# Side-chain changes in a minibinder against an ABM domain-containing protein

The target is an ABM domain-containing protein with this sequence: MAVAVIMEFTGATLEQYDQVIGKMGLTPAGPAPAGALGHWVAATDDGILVTDLWRSRELYDAFAKEQIGPFSVEAGFPGPPKVTYLEAHNYFTPGAAA

The starting minibinder is: SKADERTMTDYWAEEMIAHGDKVLDQADALDAGLPAEASGGLNPAQMRAKLKRVRRLIKNLIREVERAGYHKYLKRLRRLLRRVRRQIAQ

Folding the sequences together gives this model.
Amino acid sequence: MAVAVIMEFTGATLEQYDQVIGKMGLTPAGPAPAGALGHWVAATDDGILVTDLWRSRELYDAFAKEQIGPFSVEAGFPGPPKVTYLEAHNYFTPGAAA
Amino acid sequence: SKADERTMTDYWAEEMIAHGDKVLDQADALDAGLPAEASGGLNPAQMRAKLKRVRRLIKNLIREVERAGYHKYLKRLRRLLRRVRRQIAQ
Repeated sequence: MAVAVIMEFTGATLEQYDQVIGKMGLTPAGPAPAGALGHWVAATDDGILVTDLWRSRELYDAFAKEQIGPFSVEAGFPGPPKVTYLEAHNYFTPGAAA
Repeated sequence: SKADERTMTDYWAEEMIAHGDKVLDQADALDAGLPAEASGGLNPAQMRAKLKRVRRLIKNLIREVERAGYHKYLKRLRRLLRRVRRQIAQ
């Protein structure tokens, strides 16, 4: 079952996020990590909000352990995110709208 | 859930400890005069600045886990903090 993962990183910046995404080698043009279905980030009043959609919780957990954690700690993120996990009842990607 | 929140804290704490250990190893290599690759290419001033940033991150994480009542990592984090402080002081 697909999962939405909402990560609230208090005190982190878009500049730190850019360092992380660059270390991961990810771009909007792809390729995406295995199991990743969608990703966007925005600045908030007190940090950044990172929102993901994944084919499964297990694929997200592997990616978080192997890449998000290490690169975010290296980039100096102040602390772990508050994470919300939601079962994705439905979702649309480009060209899927009906 | 609280279990899901503690799972992310586990990942973060383990990575903070691994990162701190790596930076301490790099600092030891620099002190020993090993090739630049072993210290991440940092000179002594850059290494000192990096150690100070790591110290700040460890202190923040200790404060966060204490506030949350999640004491699983406190002994390891405090030991890491003492090692980083010692390296900065020398």

Every structure and outcome here reflects a computed view of the interface rather than an experiment.

## 1. D4Y

The D4Y mutant is predicted to engage the target about as well as the starting design. Asp4, in the binder's first helix, forms a salt bridge with target Arg57 and rests against Tyr85. Tyrosine touches both but gives up the charge pair, so its extra packing may offset that loss. The starting design remains the parent sequence, the best so far and the basis for the next change.

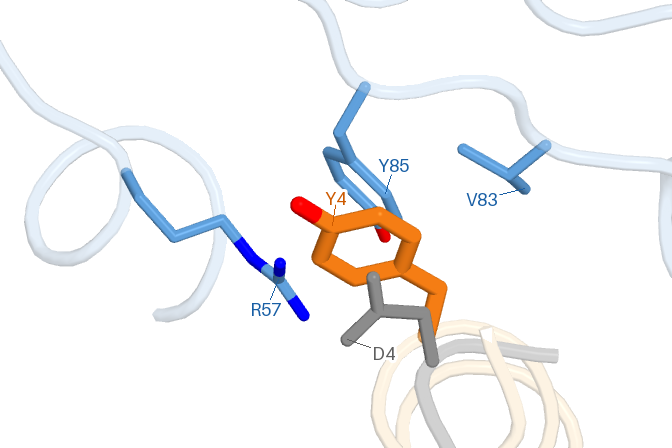
D4Y beside target Arg57, Val83 and Tyr85, with the old side chain gray, the new one orange and target residues blue. Each close-up shows one of several predicted models, with close polar atoms joined by dashes; the text counts only contacts that most of the models share.

## 2. Y11I

Y11I is flagged as probably much tighter than the parent sequence in the prediction. Binder Tyr11 lies against Ala64 and Lys65 on a target helix, and isoleucine keeps the same partners. The contacts alone don't explain the gain, though a compact aliphatic group may fit between the two helices better than a phenol ring. Y11I is carried forward.

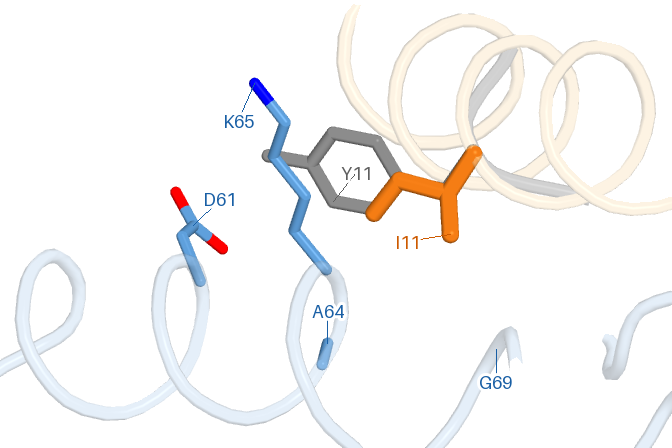
Y11I with target Asp61, Ala64, Lys65 and Gly69.

## 3. L61R

L61R seems to hurt predicted binding badly. Leu61, on the binder's second helix, makes a nonpolar contact with Pro80 in a target loop. With arginine there, the model cannot settle on a reliable arrangement. A long, charged side chain is plausibly a poor partner for the proline ring, and Leu61 stays.

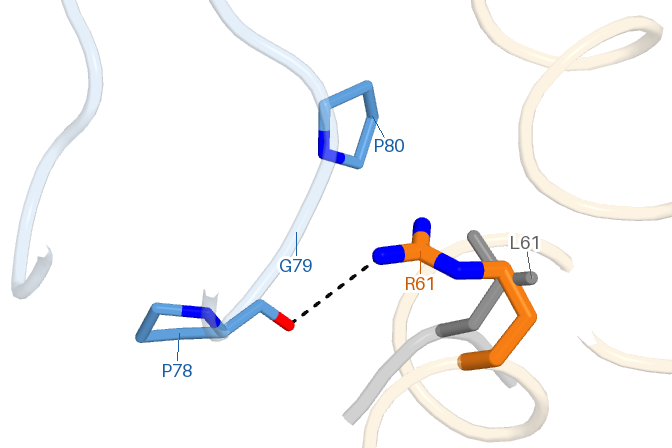
L61R next to target Pro78, Gly79 and Pro80.

## 4. E15H

Modelled engagement of the target wanes with E15H. In the parent sequence, Glu15 of the first helix sits against target Gly69, Pro70 and Val73. Histidine keeps Pro70 and Val73 but loses Gly69, perhaps because a rigid ring follows this helical surface less easily. The change is dropped.

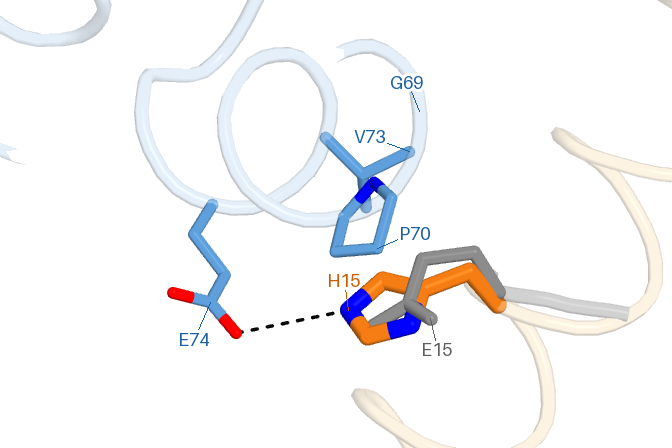
E15H with target Gly69, Pro70, Val73 and Glu74.

## 5. N60G

N60G is probably indistinguishable from the parent sequence in computed binding. Asn60, in the binder's second helix, only grazes target Pro78, and glycine makes no consistent contact. There appears to be little to lose in this background, and the parent sequence keeps Asn60.

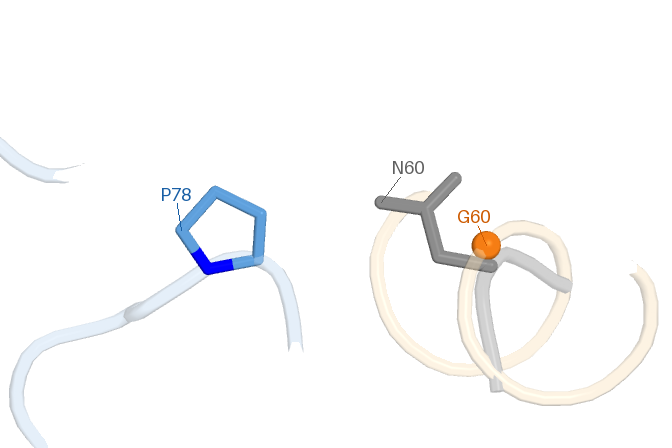
N60G near target Pro78.

## 6. E15I

E15I looks very damaging to predicted binding. Isoleucine meets target Gly69, Pro70 and Val73 just as glutamate does, but binder Ile11, a helical turn away, loses its contact with target Ala64. A side chain that branches so close to the backbone may prop the helices apart. Glu15 is retained.

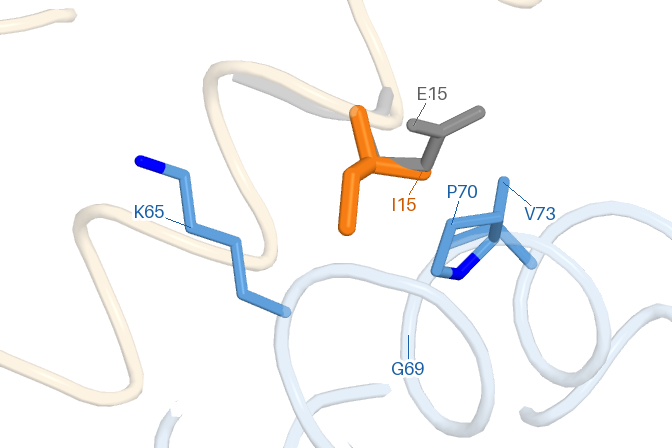
E15I with target Lys65, Gly69, Pro70 and Val73.

## 7. E15R

Predicted engagement falls sharply for the E15R mutant. Where glutamate lies along target Gly69, Pro70 and Val73, arginine yields no trustworthy placement. It both adds length and reverses the charge, and this mutant cannot separate those effects. The parent sequence is unchanged.

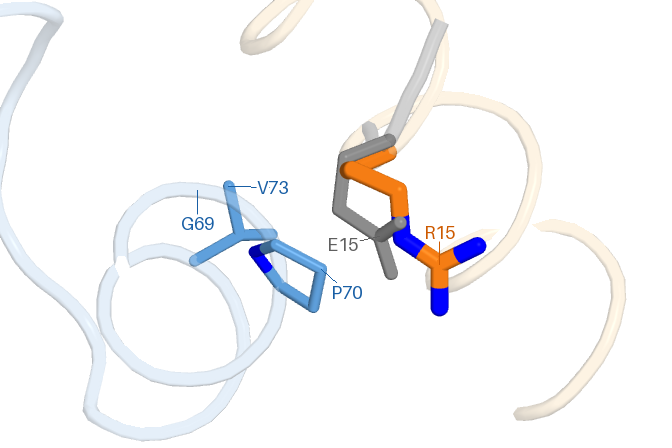
E15R beside target Gly69, Pro70 and Val73.

## 8. E15L

E15L comes out as probably far looser than the parent sequence in the model. The geometry is too uncertain to say what replaces the glutamate's contacts with target Gly69, Pro70 and Val73. That patch is nonpolar, but leucine and isoleucine together suggest that hydrophobicity alone does not satisfy it. Leucine is not kept.

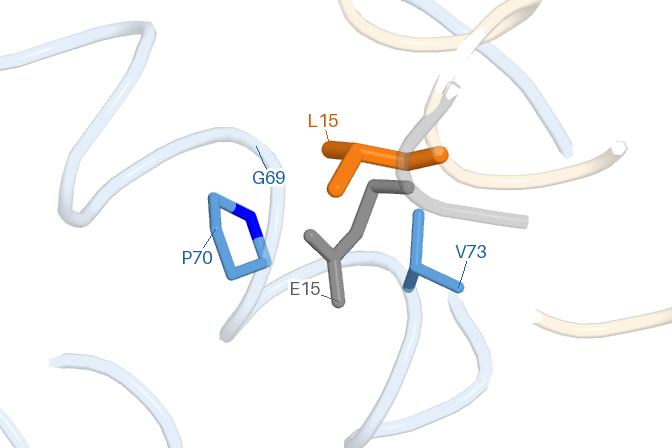
E15L with target Gly69, Pro70 and Val73.

## 9. E5Q

E5Q seems to help binding in the prediction. Glu5, early in the binder's first helix, has no lasting contact with the target, whereas glutamine hydrogen bonds to the backbone of target Pro81 and Val83, where a loop runs into a strand. The likely reason is that an amide can donate a hydrogen bond to a backbone carbonyl as well as accept one, while a carboxylate only accepts. E5Q joins Y11I in the parent sequence.

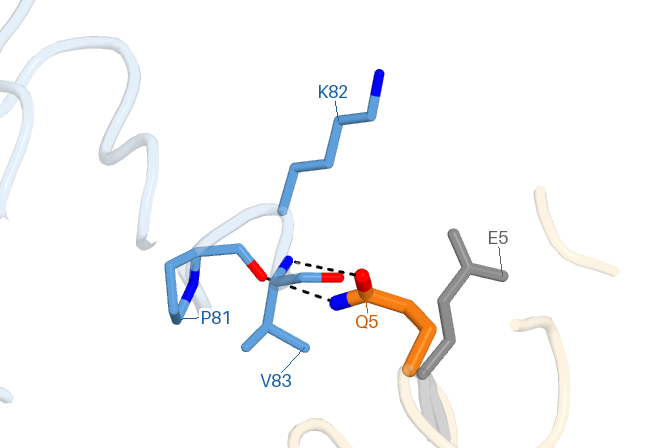
E5Q alongside target Pro81, Lys82 and Val83.

## 10. R53Q

Computed engagement persists essentially unchanged with R53Q. Arg53, on the binder's second helix, has no regular partner on the target, and glutamine merely brushes target Gly76. The position looks peripheral, and Arg53 remains.

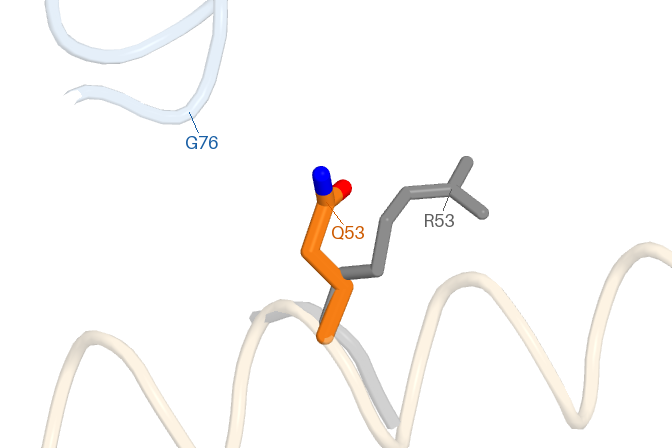
R53Q near target Gly76.

## 11. M16W

The prediction flags M16W as probably much looser than the parent sequence. Met16, in the binder's first helix, leans on target Val73. Tryptophan does too, and binder Gln5 even gains a contact with target Lys82, so the contacts leave the drop unexplained. The rigid indole may be too bulky for a space that suits methionine. The change is discarded.

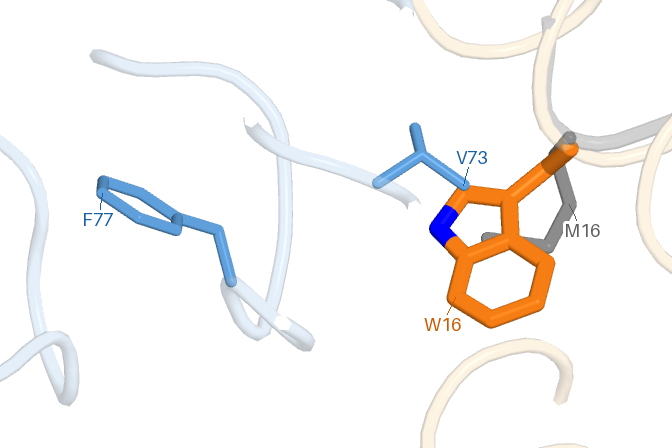
M16W with target Val73 and Phe77.

## 12. E15F

E15F appears to cost a great deal of predicted binding. Phenylalanine keeps the glutamate's contacts with target Gly69, Pro70 and Val73 and also reaches Glu74. Elsewhere, binder Gln5 touches target Lys82, and binder Asn60 hydrogen bonds to the backbone of target Pro78. Added contacts need not mean a better fit, and the ring may force the binder to sit awkwardly. Glu15 stays.

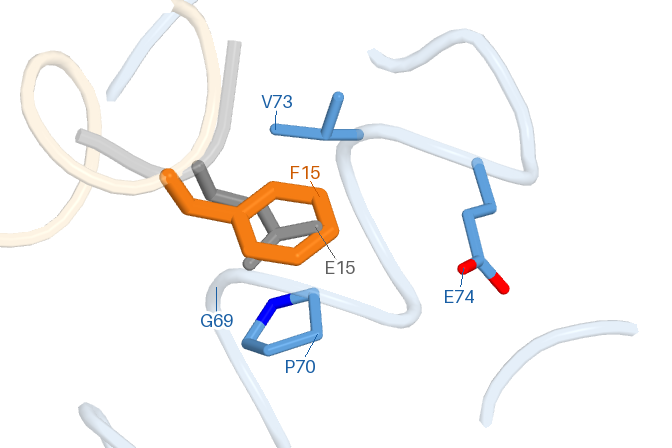
E15F with target Gly69, Pro70, Val73 and Glu74.

## 13. M16Y

Engagement by the M16Y mutant is expected to weaken greatly. Tyrosine preserves the methionine's contact with target Val73 and adds hydrogen bonds to the backbone of Phe77 and Gly79, while binder Gln5 picks up target Lys82. As with tryptophan, the cost of housing an aromatic ring seems to outweigh anything gained. Met16 is retained.

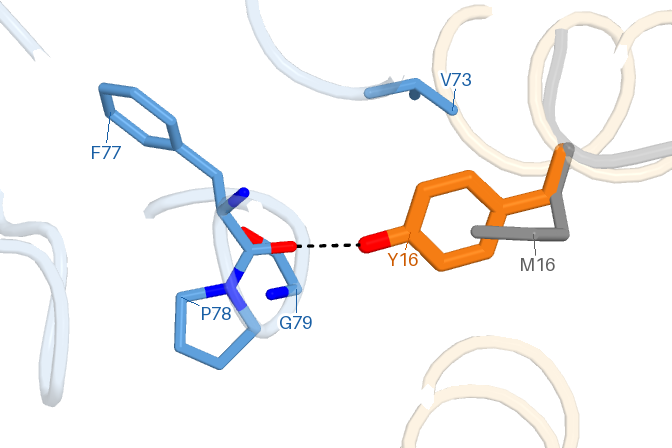
M16Y beside target Val73, Phe77, Pro78 and Gly79.

## 14. E15A

E15A registers as probably far tighter than the parent sequence in the model. A lone methyl group still reaches target Gly69, Pro70 and Val73, which suggests that this patch lies close to the binder's backbone and leaves little room for the glutamate's length and charge. Binder Asn60 also gains a hydrogen bond to the backbone of target Pro78, but E15F has that bond too, so it cannot explain the gain alone. E15A is carried forward with Y11I and E5Q.

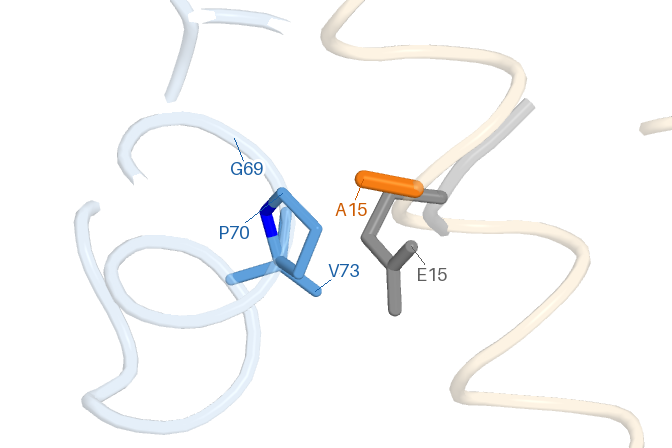
E15A with target Gly69, Pro70 and Val73.

## 15. A15M

A15M seems to hurt computed binding severely. Methionine keeps the alanine's contacts with target Gly69 and Pro70 but loses Val73. Binder Trp12 also parts from target Gly69, and binder Asn60 loses its bond to target Pro78. Even a flexible nonpolar chain apparently crowds this spot, so Ala15 stays.

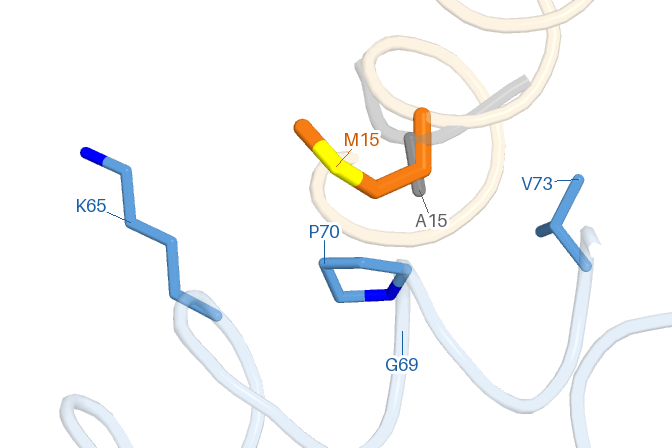
A15M with target Lys65, Gly69, Pro70 and Val73.

## 16. I11L

Predicted engagement holds about steady with I11L. Leucine rests on target Ala64 and Lys65 as isoleucine does, so either aliphatic shape seems acceptable. The hydrogen bond from binder Asn60 to target Pro78 disappears at no clear cost, another sign that it contributes little. The parent sequence keeps Ile11.

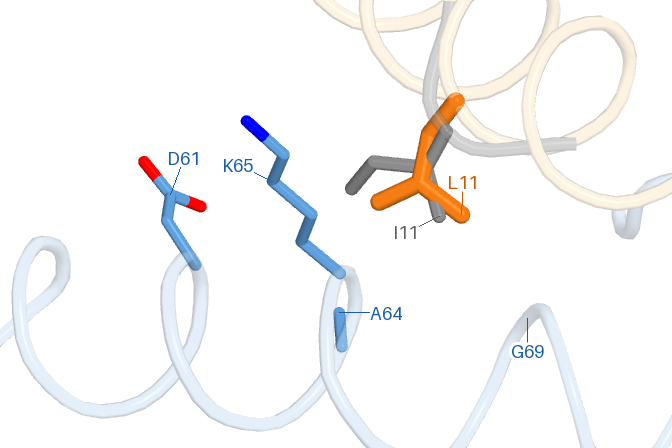
I11L with target Asp61, Ala64, Lys65 and Gly69.

## 17. A15I

A15I is flagged as probably far looser than the parent sequence in the prediction. Isoleucine covers target Gly69, Pro70 and Val73 like alanine, but its neighbors let go: binder Ile11, Trp12 and His19 lose target Ala64, Gly69 and Glu74, respectively. Losses on both sides of the change are consistent with a wedge between the helices. The change is dropped.

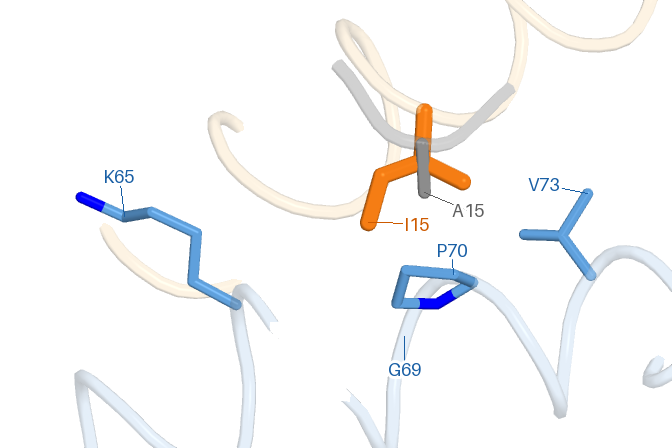
A15I beside target Lys65, Gly69, Pro70 and Val73.

## 18. A15K

A15K looks strongly harmful to modelled binding. Lysine retains target Gly69 and Pro70 but trades Val73 for Lys65, and binder Asn60 loses its bond to target Pro78. Like charges may add a penalty, though size is the simpler explanation, since uncharged methionine and isoleucine also fare badly. Ala15 remains.

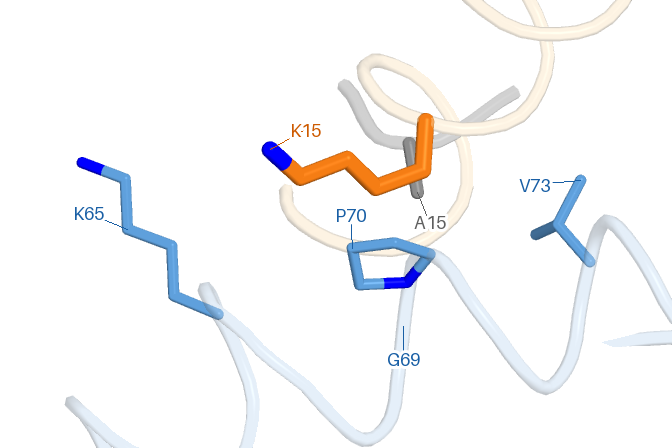
A15K with target Lys65, Gly69, Pro70 and Val73.

## What this target wants from a binder

The best design overall is E5Q+Y11I+E15A, predicted to bind far better than the start and modelled with a confident interface.

Its sequence is: SKADQRTMTDIWAEAMIAHGDKVLDQADALDAGLPAEASGGLNPAQMRAKLKRVRRLIKNLIREVERAGYHKYLKRLRRLLRRVRRQIAQ

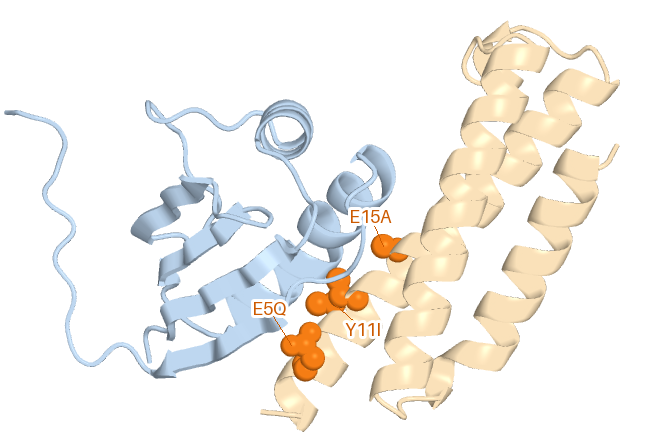
The whole final complex, with the target pale blue, the binder pale orange and the side chains of E5Q+Y11I+E15A as orange spheres.

The predictions favor a first helix that lies close against the target. That means alanine at binder position 15, facing target Gly69, Pro70 and Val73, and isoleucine or leucine at position 11, facing target Ala64 and Lys65. Glutamine at binder position 5 brings a smaller gain and hydrogen bonds to the target backbone. Methionine is preferred over the aromatics tried at position 16, and leucine over arginine at position 61.

In the modelled complex, binder Trp12 nestles among target Phe9, the helix around Val73 and the loop from Phe77 to Pro81, while binder Met8 meets target Tyr60, Pro81 and Val83. These hydrophobic side chains look central, but neither is varied, so their importance is inferred from structure. Binder positions 4, 53 and 60 each tolerate the one change tried.

The predictions argue against tyrosine at binder position 11, large aromatics at 16, arginine at 61 and every larger residue tried in place of Ala15. On this surface they favor a close, uncrowded fit over bulky side chains that merely add contacts.